Client: The target is pyridoxamine 5'-phosphate oxidase from Amycolatopsis.

Target sequence: MTKNAPPRPLDETALSAFLAEHTFGALATLKRDGRPHLSTVLYDWDPGTREVRISTTEDRLKVKQLRNNPTASLYVSSADHWKFAVVEGKAELSEVTRTPEGERRLFITLKTDKLYGTALDIA

Starting nanobody, numbered sequentially: QVQLVESVGGLVQPGDSLRLSCAASGPGFFSGLRAWFRQVPGKEREFVSHIFKDISTEYADSVEGRFTISRDSAKRTVYLQMNTLAPEDTAAYYCAARTYGYTPSRKPKDYDSWGQGTLVTVSS

Co-folded model of the target and the binder:
């Protein structure tokens, strides 16, 4: 049995591939008093533009918070939790559109300022 | 603007297999819901299959068990493996993507990006 190694940092290529392979993350946004708000989101990652894209309805709390303060982070974990990636950045909100289903939706586009994460290699 | 490009189709015999690919190119990559549709001249586009990231796949009844949709995120590509082809599978095949919302759909109007189409002919 190998001994546990310390967590190792993942490079940009590994982090980008990790984000592209996963579907759900925890989005951290800021309340007016500075307290973090966390929500589960479905997301897409564009490795070419280094952007996270999230579709949401306009009435969600995360949308109101991002209109007030665009600072956000996305945390994405592997199923066993030994590998993760974090996208830190600023969000842009699209125009609201009406879907064929009648919902009022918009995109949150998180522009990456910093991308980091680690893996713990366990045996 | 992302463009979707299908592989070249072909002429095959009944019972043959063929694999189509659909690559996304250009700046930005759309993922989420990717789909295949097909169209026989004079008819409306018909749903074949869709894949939603690593979460789900769905198939039209007429192709289930014979066709398999898959994806390769590193290559920005989705595939349609078509086995046991029959003359009724003759059609132009189109790949498509839906980028607003994540609810699966079988309706062409719900997809906002489309490939040019590629012809698959199964001889009789």
């Amino acid at each position: 049995m190998t001994k546990n190694a310390p967590p190792r940092p993942l490079d940009e290529t590994a982090l980008s591939a990790f984000l592209a392979e996963h579907t759900f993350g925890a989005l951290a946004t800021l309340k007016r008093d500075g307290r973090p708000h966390l929500s589960t989101v479905l997301y897409d990652w564009d490795p070419g533009t280094r952007e996270v894209r999230i579709s949401t309805t306009e009435d969600r709390l995360k949308v109101k918070q991002l209109r007030n303060n665009p600072t956000a982070s996305l945390y994405v974990s592997s199923a066993d939790h030994w590998k993760f990636a974090v996208v830190e950045g600023k969000a842009e909100l699209s125009e609201v559109t009406r879907t064929p289903e009648g919902e009022r939706r918009l995109f949150i586009t998180l522009k990456t300022d910093k991308l980091y994460g680690t893996a713990l290699d366990i045996a | 603007q992302v463009q979707l490009v299908e592989s070249v189709g072909g002429l095959v015999q009944p019972g043959d297999s063929l694999r189509l690919s659909c690559a996304a190119s250009g700046p930005g990559f759309f993922s989420g819901l990717r789909a295949w549709f097909r169209q026989v001249p004079g008819k409306e586009r018909e749903f074949v299959s869709h894949i939603f990231k690593d979460i789900s796949t769905e198939y039209a009844d007429s192709v289930e068990g014979r066709f398999t949709i898959s994806r390769d995120s590193a290559k920005r590509t989705v595939y349609l493996q078509m086995n046991t082809l029959a003359p009724e599978d003759t059609a132009a095949y189109y790949c498509a993507a839906r980028t607003y919302g994540y609810t699966p759909s079988r309706k062409p109007k719900d997809y906002d990006s489309w490939g040019q189409g590629t012809l698959v002919t199964v001889s009789s």

Consultant: Every structure and outcome here is computed, and none has been confirmed by experiment.

Client: Does K53I/D54E/Y102V make the binder stick better to the target?

Consultant: No, predicted binding is worse. In the parent sequence, CDR2's Lys53 forms a salt bridge with target Asp44, binder Asp54 hydrogen-bonds to target Thr23, and CDR3's Tyr102 rests against target Leu42 and Ser55. Isoleucine cannot keep that bridge and valine has less reach, but the variant has no reliable placement to show what matters most.

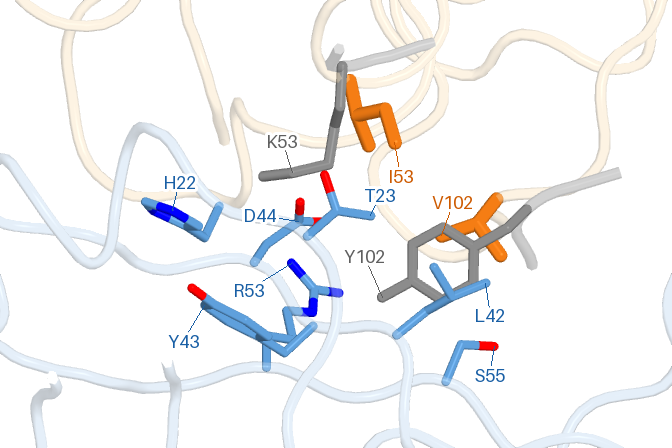
K53I and Y102V overlaid on the earlier pose near target Leu42 and Asp44, with old side chains gray, new ones orange and target residues blue. In every panel, a dashed line is a polar contact in that particular model; a bond that most other predictions lack is treated as absent in the text.

Client: Does D54N weaken the interaction?

Consultant: No, the modelled interaction tightens, and this becomes the parent sequence. The hydrogen bond to target Thr23 gives way to a light touch on target Glu21. Shedding a negative charge near that glutamate probably helps.

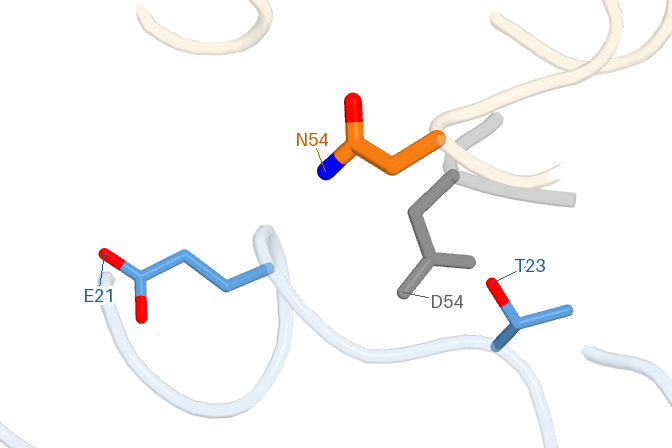
D54N beside target Glu21 and Thr23.

Client: Is G28N/F30D/F52V affinity-enhancing, affinity-reducing or neutral?

Consultant: Strongly affinity-reducing, by prediction, with no dependable pose. In CDR1, Gly28 grazes target Arg53 and Phe30 grazes target Asp44, while CDR2's Phe52 leans on target Leu42. An aspartate near Asp44 could be repelled, though any of the changes may contribute.

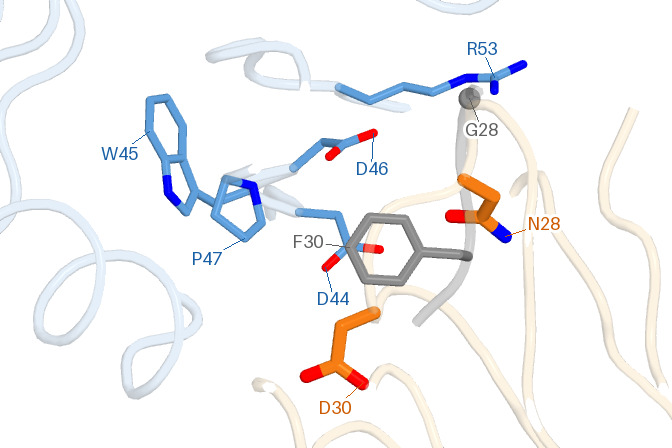
F30D and G28N overlaid on the earlier pose near target Asp44 and Arg53.

Client: How would you characterise the effect of Y100Q?

Consultant: Neutral: predicted binding is about the same, so the parent sequence stays. CDR3's Tyr100 lies against target Thr99, Pro100 and Phe107, with backbone hydrogen bonds to target Ser55 and Arg105. Glutamine keeps the Phe107 contact and hydrogen-bonds to target Thr97, perhaps offsetting what is lost.

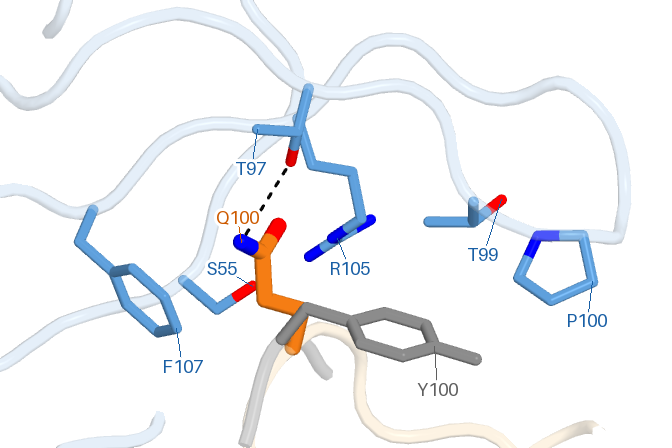
Y100Q among target Thr97, Pro100 and Phe107.

Client: Does F30Y/F52D/Y102R give better affinity than the parent sequence?

Consultant: No, far poorer predicted affinity, and no convincing pose. Binder Phe30 only brushes target Asp44, but Phe52 and Tyr102 both cover target Leu42. Putting two charges against that nonpolar side chain is plausibly costly.

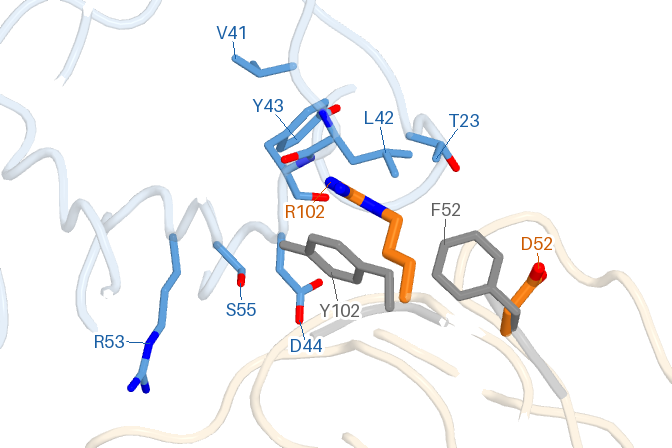
Y102R and F52D overlaid on the earlier pose around target Leu42 and Ser55.

Client: Does K53Y/T99I/G101L make this a better binder?

Consultant: No, a worse one in the prediction, with its placement unresolved. Binder Lys53 bonds to the backbone of target His22 and Tyr43 and pairs with Asp44, a charge pairing tyrosine cannot supply. In CDR3, Thr99 skims target Phe107 and Gly101 skims target Ser55 and Arg105, so added bulk might also interfere.

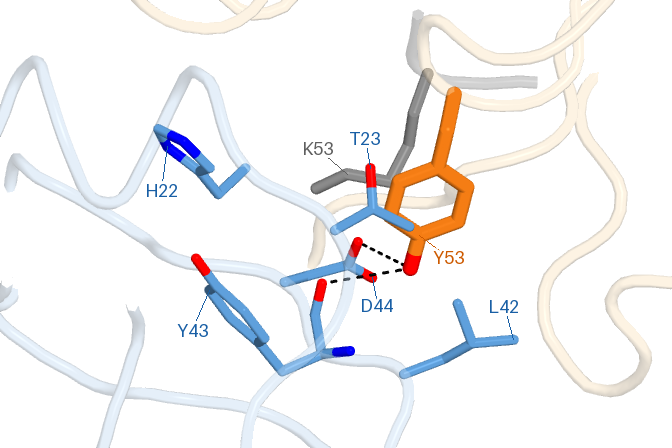
K53Y near target His22, Tyr43 and Asp44.

Client: Does T57I/R98L/T99E improve the binder's grip?

Consultant: No, predicted binding is much worse, and no pose is trustworthy. Binder Thr57 has no stable contact, but CDR3's Arg98 forms a salt bridge with target Glu101. Removing that arginine and adding a glutamate next door probably suits this acidic spot poorly.

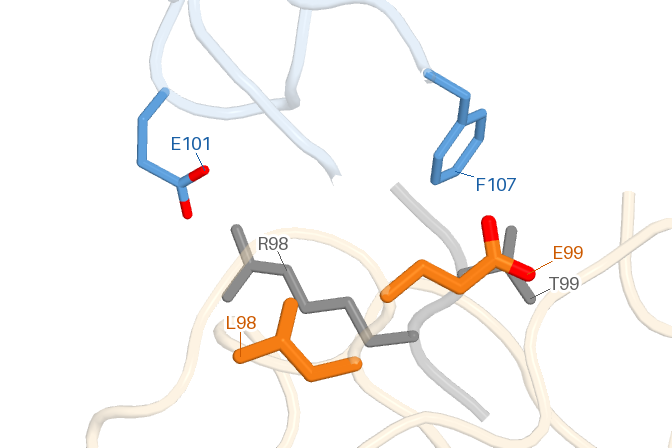
T99E and R98L near target Glu101 and Phe107.

Client: Does G28R/F29K/Y100F weaken the interaction?

Consultant: Yes, the modelled interaction weakens greatly, leaving no clear pose. Binder Gly28 and Phe29 both sit at the edge of target Arg53, which may repel the new positive charges. Binder Tyr100 loses only its hydroxyl beside target Pro100 and Phe107, but that effect isn't isolated.

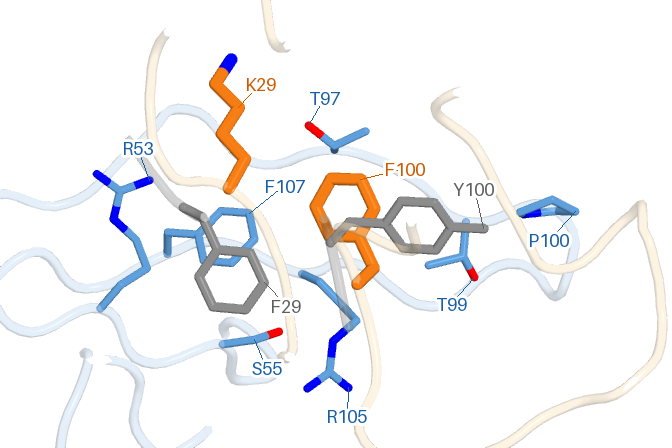
Y100F and F29K with target Arg53, Pro100 and Phe107.

Client: How would you classify F29L/S31P/T99N?

Consultant: Affinity-reducing, as computed, without a settled pose. Binder Phe29 and Thr99 make only glancing contacts, whereas Ser31 hydrogen-bonds to target Asp44 through both backbone and side chain. Proline has neither an amide hydrogen nor a hydroxyl, and may also distort CDR1.

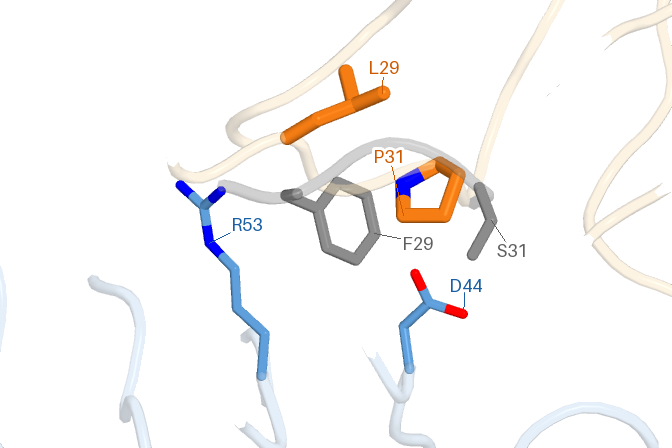
F29L and S31P near target Asp44 and Arg53.

Client: What is the effect of G32Q/I55E/T99I?

Consultant: Very unfavourable: predicted binding suffers badly, and the placement is uncertain. Binder Gly32 has no lasting contact and Thr99 hardly any, but CDR2's Ile55 nestles against target Thr23 and Phe24. A charged glutamate seems ill suited to that largely nonpolar patch.

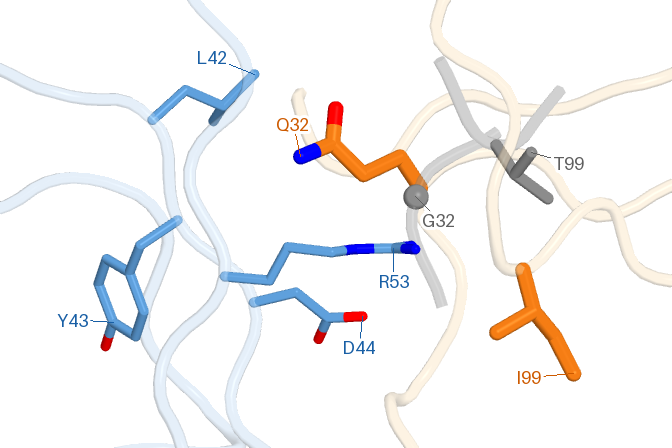
G32Q and T99I with target Leu42, Tyr43 and Asp44.

Client: Does T99N/Y100Q/D110S give better affinity than the parent sequence?

Consultant: Yes, better predicted affinity, and all three carry forward. In CDR3, Asp110 sits near the like-charged target Glu101, and serine replaces that with a hydrogen bond. Binder Gln100 bonds to target Ser55 and Thr97 and lies against Arg105 and Phe107, while Asn99, like the threonine, just grazes Phe107. Binder Gly101 gains a backbone bond to Ser55, although Ser31 loses a bond to target Asp44 and framework Arg76 its salt bridge with target Asp46. Since Y100Q alone is neutral, relieved repulsion is a plausible explanation, but D110S is never tried separately.

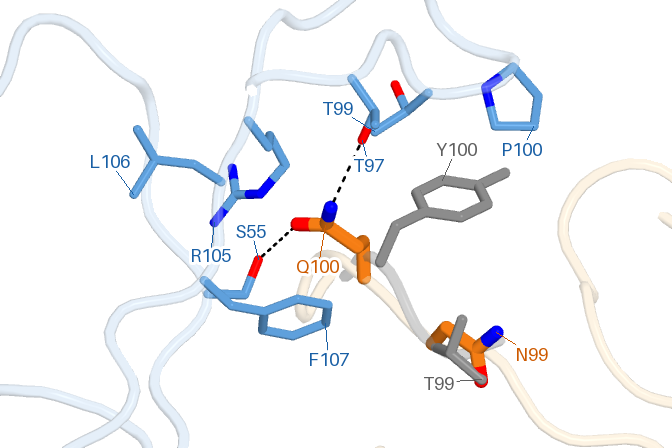
Y100Q and T99N near target Ser55, Thr97 and Phe107.

Client: Does T103R make this a better binder?

Consultant: No, it is predicted to be about the same and isn't kept. CDR3's Thr103 has no consistent contact, and arginine only just reaches target Glu103. Binder Asn54 gains a bond to the target Glu21 backbone and Arg76 regains its bridge, without evident benefit.

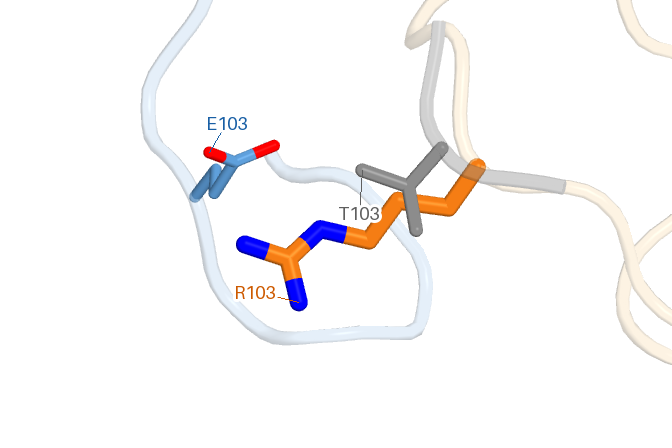
T103R beside target Glu103.

Client: Does S31G/T103R/P104V make the binder stick better?

Consultant: Yes, predicted binding improves, giving a new parent sequence. Binder Arg103 now lies against target Glu101, while position 104 stays off the interface. Binder Gly31 merely brushes target Asp44, losing serine's backbone bond, and Gly28 loses one to target Arg53. Meanwhile binder Phe30 reaches target Ser55 and Arg76 pairs with target Asp46 again. T103R alone is neutral, so the other changes may help by letting the loops resettle.

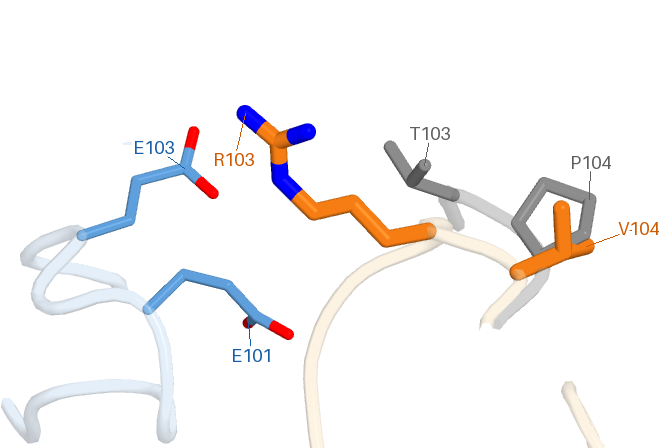
T103R and P104V near target Glu101 and Glu103.

Client: Does G101L weaken the interaction?

Consultant: Yes, the predicted interaction is weaker, so glycine stays. Leucine presses against target Leu42, Tyr43 and Ser55, but the backbone hydrogen bond to Ser55 disappears. Binder Phe30 also leaves target Asp44, Arg53 and Ser55, as Phe29 moves onto Asp44, Trp45 and Asp46. The bulk probably disrupts a close backbone fit.

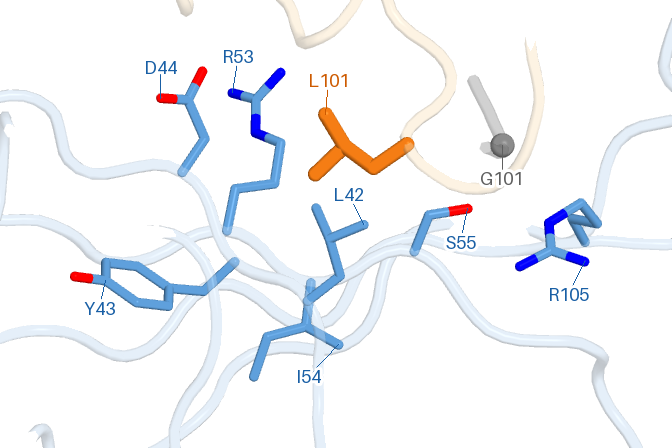
G101L among target Leu42, Tyr43 and Ser55.

Client: Is F52L affinity-enhancing, affinity-reducing or neutral?

Consultant: Affinity-enhancing in the prediction, and it is kept. Binder Phe52 rests on target Leu42, yet leucine makes no persistent contact. Binder Phe30 again withdraws its packing, and Phe29 now settles against target Asp44, Ser55 and Phe107. The smaller side chain may permit this arrangement, though its own contacts don't explain the gain.

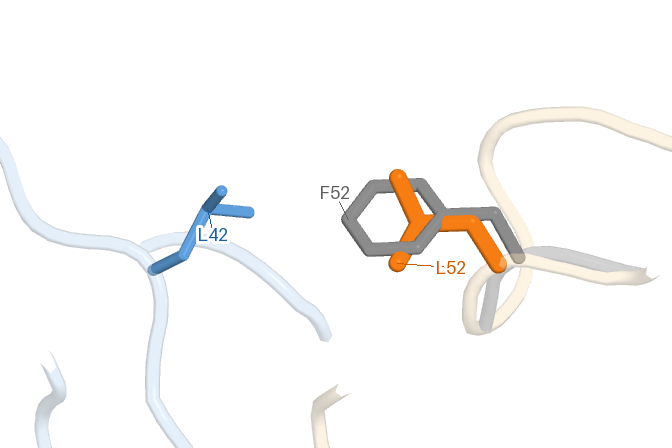
F52L beside target Leu42.

Client: Which design comes out best overall?

Consultant: The one combining S31G/F52L/D54N/T99N/Y100Q/T103R/P104V/D110S. It is predicted to bind far better than the start, with moderate confidence in the interface.

Final sequence: QVQLVESVGGLVQPGDSLRLSCAASGPGFFGGLRAWFRQVPGKEREFVSHILKNISTEYADSVEGRFTISRDSAKRTVYLQMNTLAPEDTAAYYCAARNQGYRVSRKPKSYDSWGQGTLVTVSS

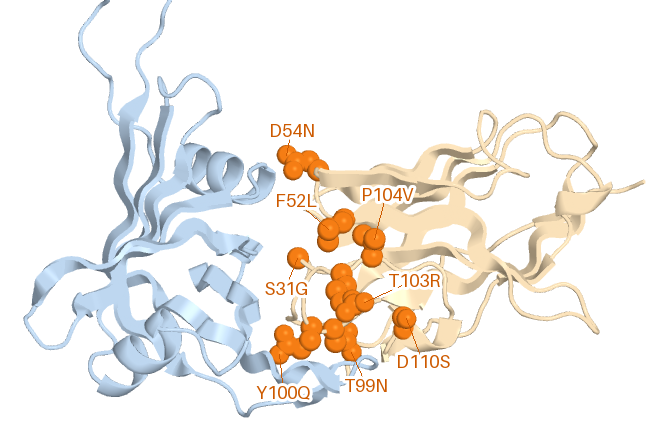
The final complex, with the target pale blue, the binder pale orange and side chains differing from the start as orange spheres.

Client: What does this target want from a binder?

Consultant: The predictions favor positive or neutral polar side chains facing its acidic residues. Binder Arg98, Arg103 and Ser110 meet target Glu101, and Arg76 finally pairs with target Asp44. Binder Lys53 bonds to the target Tyr43 backbone, and Asn54, in the final model, to target Thr23.

They also favor nonpolar or aromatic cover: binder Ile55 on target Phe24 and Leu42, Tyr102 on Leu42 and Ser55, and Phe29 reaching Phe107, with leucine preferred to phenylalanine at binder position 52. Binder Gln100 and Gly101 supply hydrogen bonds to target Ser55, although tyrosine does about as well at 100 when compared directly.

Avoid leucine's bulk at binder position 101 and negative charge at 54, and probably at 110. Charges against the nonpolar patches, proline at 31 and loss of Lys53 or Arg98 also look unfavourable, though that evidence comes only from combined changes.